Designing a minibinder against a bacterial YdhG-like domain-containing protein

The target is a bacterial YdhG-like domain-containing protein, with the sequence: MNANPDSVVEQVFTSYPVGIREPLLELRALIIEVAAATEGVGPLTETLKWGQPSYLTEQSKSGTTVRIDQFDEGHVAVLVNCQTTLIETARIAFPDLTYSKSRAIVLPTSDELPRDELGLFIAMALTYKLRK

The starting minibinder has the sequence: GSYDLERIRDAARAFFGERFGLEDSVVDELFDLALRENPDVDTLQSFRDLLEDILAHFLRHLSEGEREAYFANDDAFEEAQYEFFDFVMAELAR

Here is the predicted structure of the unmutated complex.
Amino acid sequence: MNANPDSVVEQVFTSYPVGIREPLLELRALIIEVAAATEGVGPLTETLKWGQPSYLTEQSKSGTTVRIDQFDEGHVAVLVNCQTTLIETARIAFPDLTYSKSRAIVLPTSDELPRDELGLFIAMALTYKLRK
Amino acid sequence: GSYDLERIRDAARAFFGERFGLEDSVVDELFDLALRENPDVDTLQSFRDLLEDILAHFLRHLSEGEREAYFANDDAFEEAQYEFFDFVMAELAR
Repeated sequence: MNANPDSVVEQVFTSYPVGIREPLLELRALIIEVAAATEGVGPLTETLKWGQPSYLTEQSKSGTTVRIDQFDEGHVAVLVNCQTTLIETARIAFPDLTYSKSRAIVLPTSDELPRDELGLFIAMALTYKLRK
Repeated sequence: GSYDLERIRDAARAFFGERFGLEDSVVDELFDLALRENPDVDTLQSFRDLLEDILAHFLRHLSEGEREAYFANDDAFEEAQYEFFDFVMAELAR
């Protein structure tokens, strides 16, 4: 018996602790909002990659996959493929954010999300292949 | 942590040997570089980080022609990490 992909993603969100789930739902909403506001991106496909909610530009092929997940007990993350230059660019543009390796922006759940910085980062990720 | 590094190394040798024809000694070098960057592999996230860095070191030393020979398109680079992760998970389950 195969689970519906949308149902499986919703189950993953439900499985997070509440203090983690709420910021992740806010990140999901921001990703969808930025996609709608960014020319060339089009509709996103929501799926799981390695159990992580993931947002793909399958139709437009405009960008690279954006993933979100719990990072640890007090943090969430926005994750991208380490082969991109996105985190390197973000470190220069947003030096006050916290990063992990070449793949993640790490965000404390105790603070409001830095929506302006994240929106710009997400827009860069979702248009990554348009700028290459 | 709960992750058996030698079993992961063996799985990496199998994957890169089968997929790309790499000698075990080359794979060991990639593994050791990645392990230096990920010294505490004790969570699912740190395990993902280790595997991604092994692949990143492999890709870093490829010429553009070699990348084209191993990967059909840009999406194939991204999918390689998912494929490697799935392979290692399957090997660890045995």

All structures and effects on binding described here are a prediction model's estimates, not measurements.

The first step changes the binder by R48Q and E78T, which our calculations indicate strongly disfavors complex formation. In the starting design, Arg48 on helix 3 packs against the target's Trp50 and Gln52, hydrogen bonds to the Trp50 backbone and forms a salt bridge with Asp69. Glu78 on helix 5 hydrogen bonds to the target's Thr65. Both replacements are shorter and uncharged, and the variant cannot be placed reliably on the target. Either could be responsible, and the starting design remains the running best.

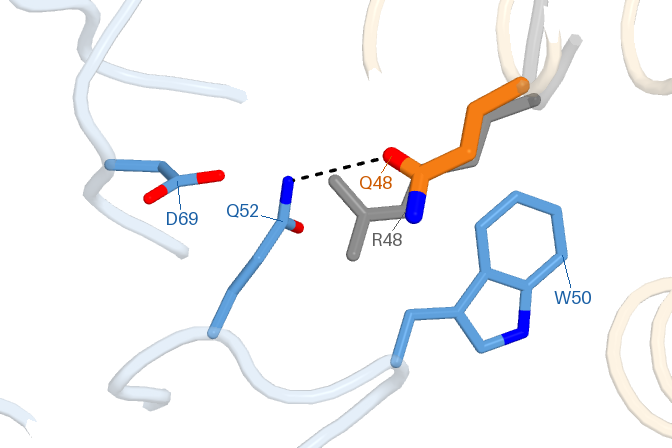
R48Q beside target Trp50, Gln52 and Asp69, with the old side chain gray, the new one orange and the target's residues blue. Dashes in these pictures mark polar contacts in a single prediction; the text counts only contacts that most of the models share.

With E37D, the modelled complex is likely no tighter or looser than with the running best. Glu37, on binder helix 2, only grazes the target's Lys101, whereas Asp37 hydrogen bonds to it through its own backbone. The extra bond brings no evident benefit, and the change is not kept.

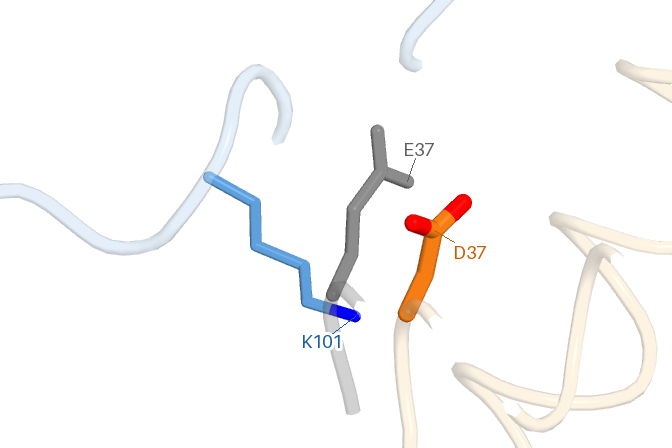
E37D beside target Lys101.

Should E52M and A72P be adopted, the target is predicted to be held more tightly. On binder helix 3, Glu52 packs against the target's Cys82 and Arg103, bonding to the backbone of the former and the charge of the latter. Met52 instead lies against Trp50 and Arg103, a suitable setting for a flexible, nonpolar chain. The binder's Leu51 also reaches Trp50, while its Glu79 loses a salt bridge to target Lys49. Loop position 72 makes no lasting contact either way. Better cover for the tryptophan may explain the gain, though proline could contribute by stiffening the loop. Both changes enter the running best.

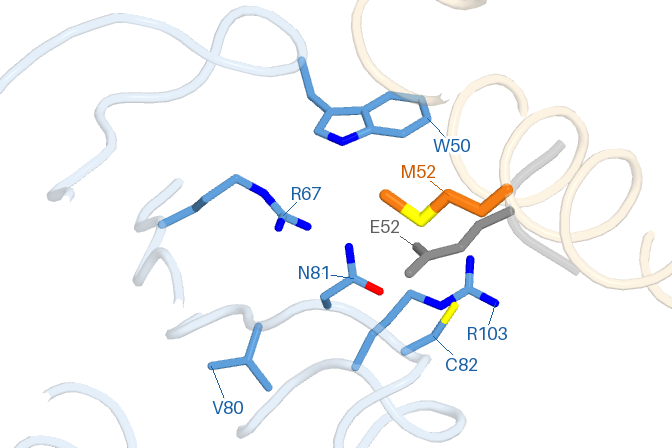
E52M among target Trp50, Arg67, Cys82 and Arg103.

The predicted effect of E78D with Y82V is a severe impairment of binding. Both lie on binder helix 5, where Glu78 bonds to the target's Thr65 and Tyr82 packs against its Lys49 and Trp50. Aspartate keeps the charge with less reach, and the branched valine is a poor helix former. No dependable complex emerges to separate their effects, and the pair is discarded.

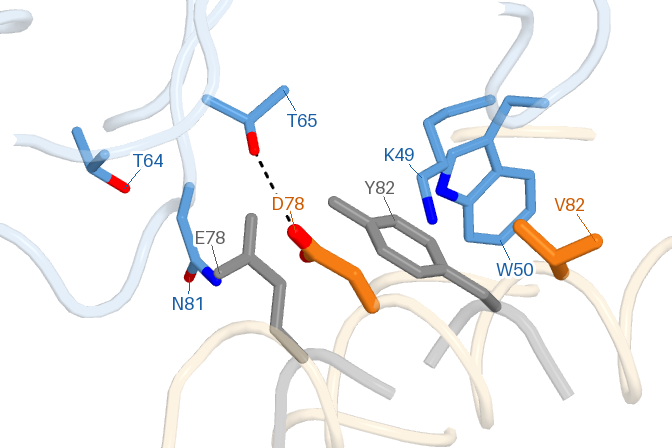
E78D and Y82V near target Lys49, Trp50, Thr64, Thr65 and Asn81.

Set against the running best, the variant with R48Y and D75G is computed to bind far more weakly. Tyrosine cannot reproduce the salt bridge from Arg48 to target Asp69, and glycine removes the one from Asp75, on helix 5, to target Lys129. Either loss might explain why the binder finds no convincing placement. Neither change is kept.

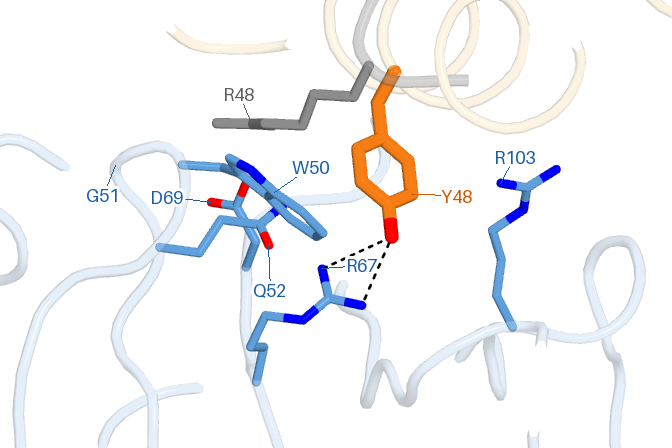
R48Y among target Trp50, Gln52, Arg67, Asp69 and Arg103.

With E37D and E78K, predicted engagement of the target wanes sharply, and no trustworthy complex is obtained. Since E37D alone is neutral in an earlier step, suspicion falls on E78K. It replaces the binder's hydrogen bond acceptor for target Thr65 with a positive charge, on a target face already rich in lysine and arginine. The pair is dropped.

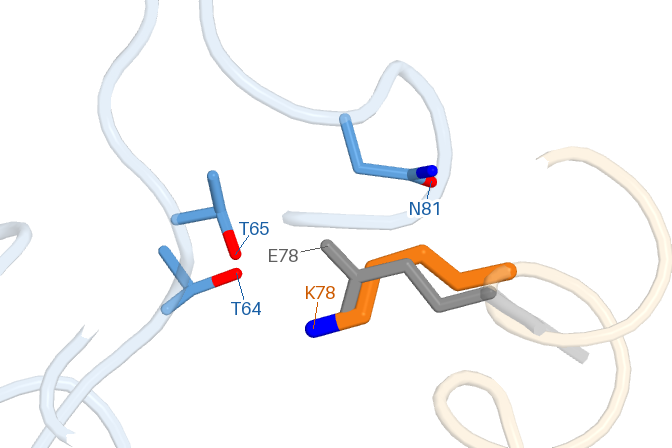
E78K near target Thr64, Thr65 and Asn81.

Our calculations indicate that D74E with F85L, both on binder helix 5, disfavors complex formation. Position 74 keeps its salt bridge to the target's Lys132, position 85 still packs against Trp50, and the backbone of binder Glu37 gains a bond to target Lys101. The contacts therefore do not explain the decline, although leucine may cover the tryptophan less well than a phenyl ring does. The running best stands.

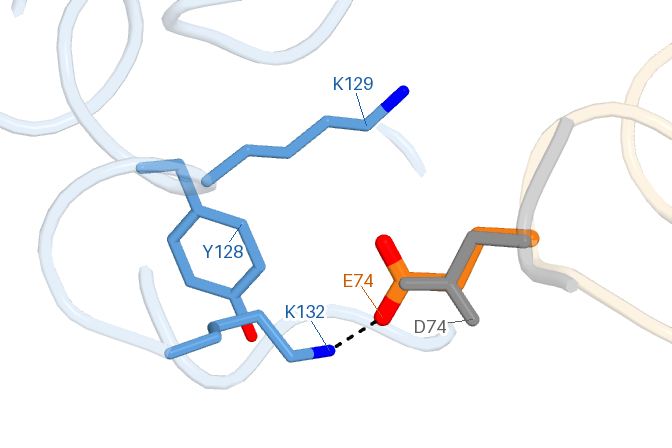
D74E near target Tyr128, Lys129 and Lys132.

The modelled complex bearing E78H and Y82L is likely much looser than with the running best. Histidine removes the binder carboxylate that bonds to target Thr65, and leucine removes the ring lying against target Lys49 and Trp50. The binding geometry is too uncertain to apportion the loss, and both changes are set aside.

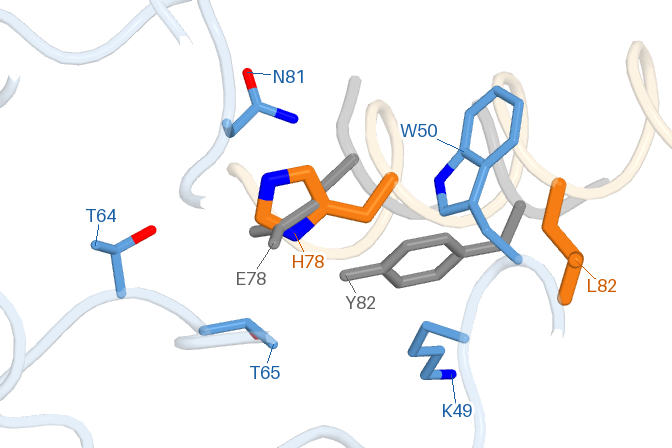
E78H and Y82L near target Lys49, Trp50, Thr64, Thr65 and Asn81.

Should S2N be adopted, the target is expected to be held about equally tightly. Neither residue at this loop position, near the binder's N-terminus, stays in contact with the target. The binder's Leu59 settles against target Gln83 without apparent advantage, and Ser2 is retained.

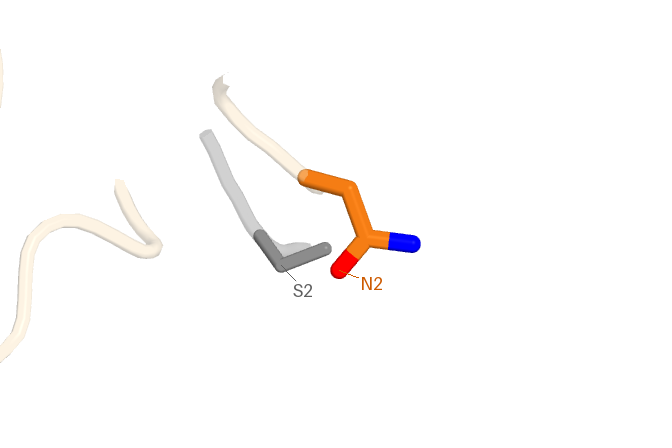
S2N, with no target residue close enough to be drawn.

For E23D with Q81G, the predicted result is an improvement in binding. Binder position 23 lies in a loop and has no stable target contact before or after. Gln81, on helix 5, packs against the target's Trp50 and hydrogen bonds to its Asn81, whereas glycine scarcely reaches Trp50. Meanwhile the binder's Leu55 comes to rest on Trp50 and its Leu59 on Gln83, and its Glu78 switches from target Thr65 to Thr64. Removing a side chain may let the helices settle more closely, but neither change is tested alone. Both are carried forward.

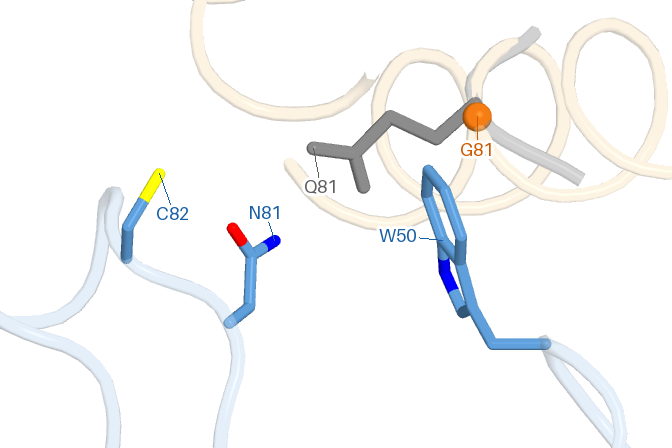
Q81G beside target Trp50, Asn81 and Cys82.

The F77T variant is predicted to surpass the running best in binding. On binder helix 5, a ring packed against target Gln83 gives way to a small side chain that hydrogen bonds to target Asn81. The neighboring Glu78 gains bonds to the side chain and backbone of target Thr65, although binder Leu55 leaves Trp50. Threonine plausibly suits this polar patch and lets the glutamate seat more fully. The change is kept.

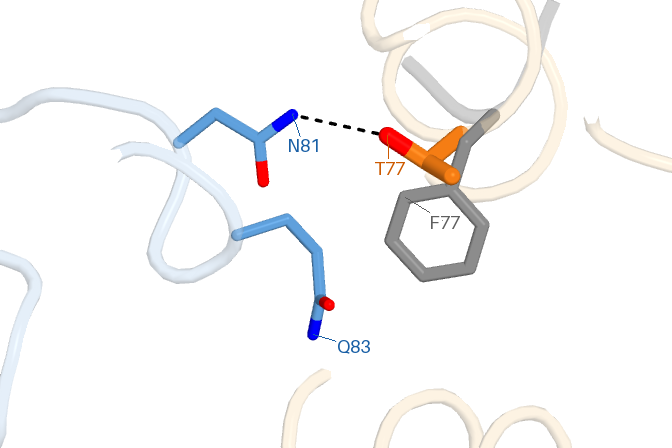
F77T beside target Asn81 and Gln83.

With L51W, modelled engagement of the target falls steeply. The new tryptophan on binder helix 3 packs against target Trp50, as the leucine does. The binder even adds contacts, from Phe85 to target Gly51 and from the Glu37 backbone to target Lys101. These give no reason for the loss, but the bulky indole may crowd the binder's own helices. Leu51 stays.

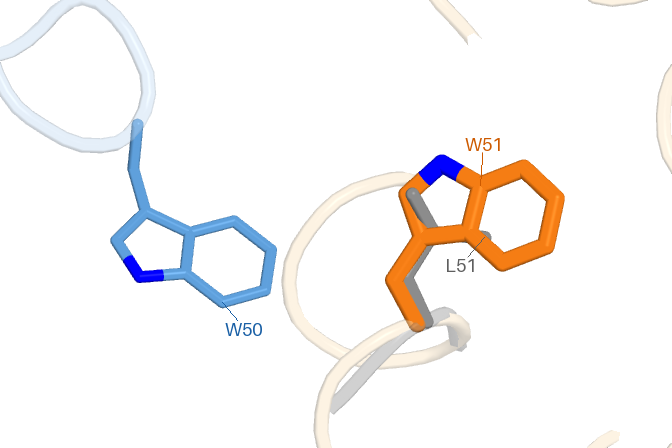
L51W beside target Trp50.

Our calculations indicate that L59M with E78Y is roughly neutral toward complex formation. Met59, on binder helix 3, preserves the packing against target Gln83. Tyr78 gives up the glutamate's bonds to target Thr65, but still bonds to Thr64 and packs against Asn81, and now rests on Thr64 too. Binder Thr77 loses its bond to Asn81. A negative charge at position 78 thus seems dispensable here, perhaps because a long side chain with a hydroxyl can stand in. The pair is not adopted.

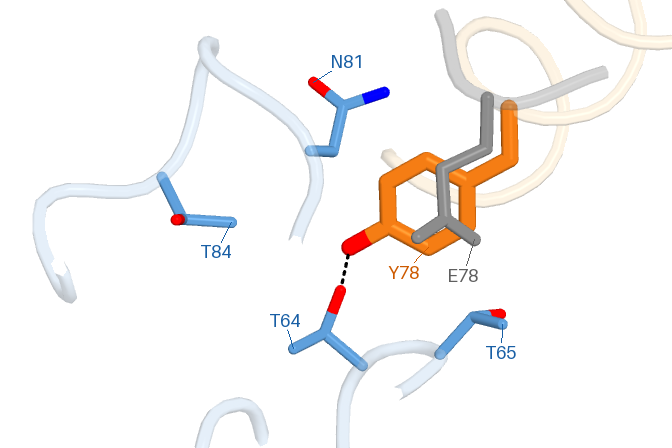
E78Y among target Thr64, Thr65, Asn81 and Thr84.

The modelled complex with D74G and F85M is likely far looser than with the running best. On binder helix 5, Asp74 now only brushes the target, including Lys132, and glycine makes no persistent contact. Met85 still packs against target Trp50, but binder Leu51 no longer does, and binder Thr77 and Tyr82 lose their bonds to target Asn81 and Thr65. Glycine may loosen the helix, or methionine may support the packing less well than a ring. Both are discarded.

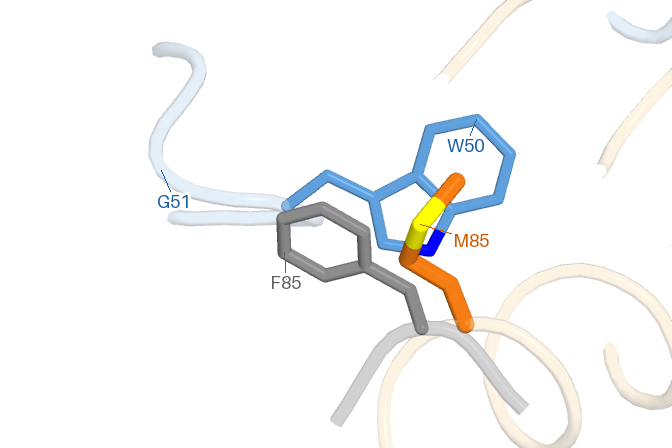
F85M beside target Trp50 and Gly51.

Should Y82S be adopted, the predicted hold on the target stays about the same. The binder's Tyr82 packs against target Lys49 and Trp50 and bonds to Thr65, while serine keeps the Lys49 contact and bonds to the Trp50 backbone. Binder Asp74 gains a bond to target Thr64 and a salt bridge to Lys129. Binder Glu78 trades its bonds to Thr64 and the Thr65 backbone for a salt bridge to target Arg67, and Thr77 releases target Asn81. The exchanges seem to balance, so the ring appears replaceable, but the running best keeps Tyr82.

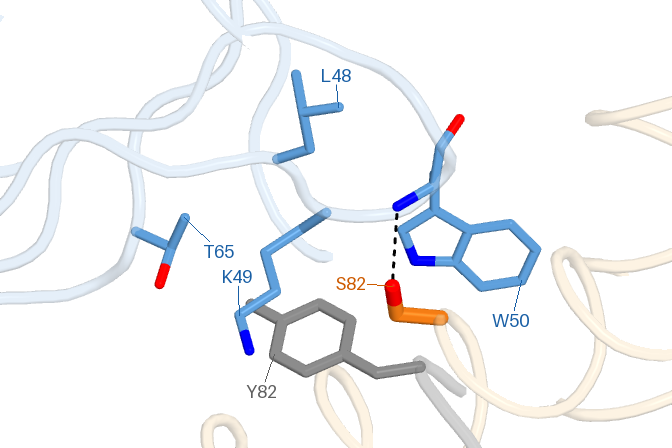
Y82S near target Leu48, Lys49, Trp50 and Thr65.

L59H brings a predicted improvement in binding. Histidine on binder helix 3 packs against target Gln83 as leucine does, and its polar ring may be a better neighbor for an amide. Binder Leu55 returns to target Trp50 and Asp74 bonds to target Thr64, while Thr77 loses its bond to target Asn81. The benefit may lie partly in these shifts. His59 joins the running best.

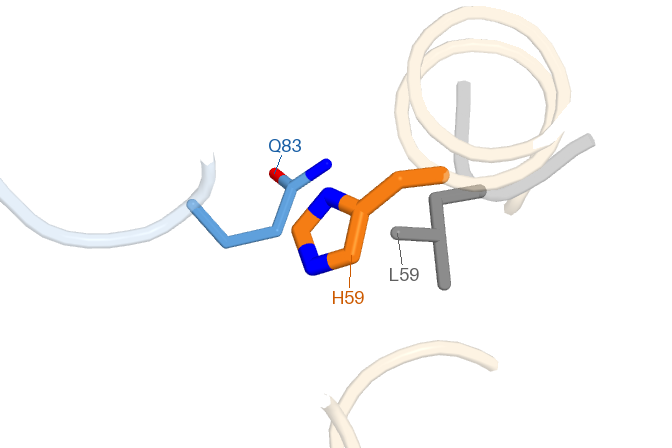
L59H beside target Gln83.

Compared with the running best, the R48E variant is computed to bind far more poorly, with no credible placement on the target. The change removes the arginine's hold on target Trp50 and Gln52 and puts a negative charge where it pairs with target Asp69. This single substitution suggests that losing Arg48 could also account for the earlier declines with glutamine and tyrosine there. Arg48 is retained.

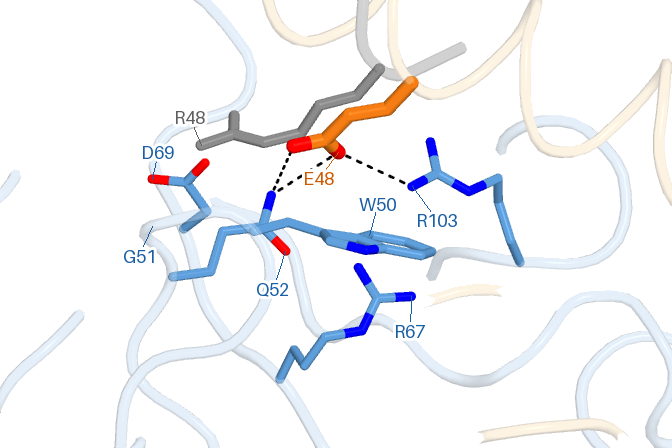
R48E among target Trp50, Gln52, Arg67, Asp69 and Arg103.

With E78F and Y82D, expected engagement of the target weakens greatly. Binder Phe78 packs against the target's Lys49, Trp50, Thr65, Arg67 and Asn81, but cannot make the glutamate's hydrogen bonds. Asp82 gains a salt bridge to Lys49 and a bond to the Trp50 backbone, while giving up the tyrosine's Trp50 packing and Thr65 bond. Binder Asp74 also releases target Thr64. Broad contact may not repay the lost bonds to the threonines, though the two effects cannot be separated. Neither change is kept.

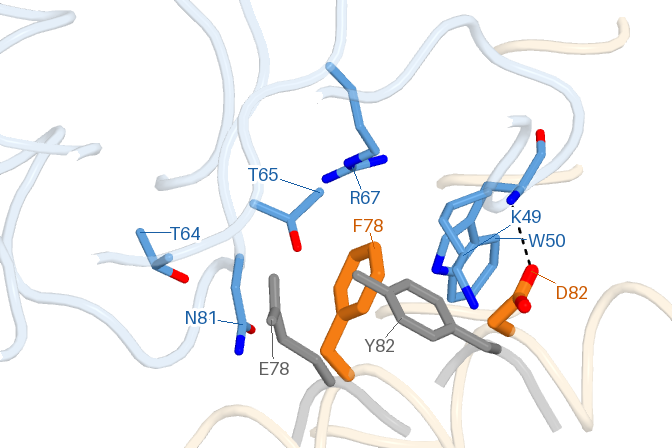
E78F and Y82D among target Lys49, Trp50, Thr64, Thr65, Arg67 and Asn81.

The best design overall carries E23D, E52M, L59H, A72P, F77T and Q81G. Its interface is modelled with confidence, and it is predicted to bind far better than the starting design.

Its sequence is: GSYDLERIRDAARAFFGERFGLDDSVVDELFDLALRENPDVDTLQSFRDLLMDILAHFHRHLSEGEREAYFPNDDATEEAGYEFFDFVMAELAR

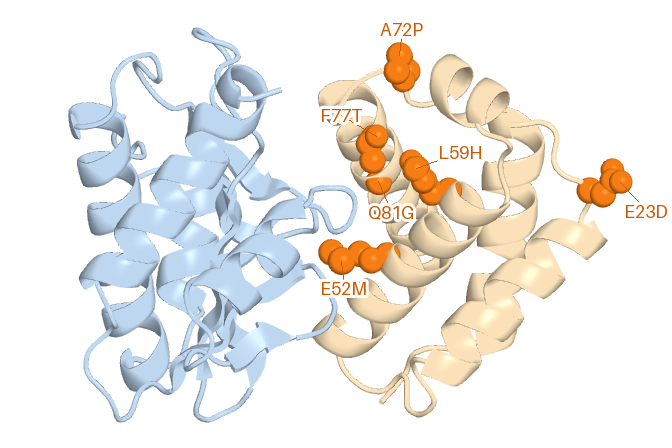
The final complex, with the target pale blue, the binder pale orange and the side chains that differ from the start as orange spheres.

The predictions favor a binder that surrounds the target's Trp50 using helices 3 and 5, here with Leu51, Met52, Leu55, Tyr82 and Phe85. Arginine at binder position 48 is the clearest requirement, joining Trp50 packing to a salt bridge with target Asp69. Around this center, the binder's Asp49, Asp53 and Asp75 complement the target's Arg103, Lys101 and Lys129, although these pairings are not tested singly.

The target's polar patch of Thr64, Thr65, Asn81 and Gln83 is best met by a long hydrogen bonding side chain at binder position 78, glutamate or possibly tyrosine, along with threonine at 77 and histidine at 59. Glycine at 81 is compatible with a predicted gain in binding, and position 82 accepts tyrosine or serine. The predictions argue against replacing Arg48 or enlarging Leu51 to tryptophan. Less certainly, since these come paired with other changes, they also disfavor giving up Phe85 or placing a short, positive or purely nonpolar side chain at 78.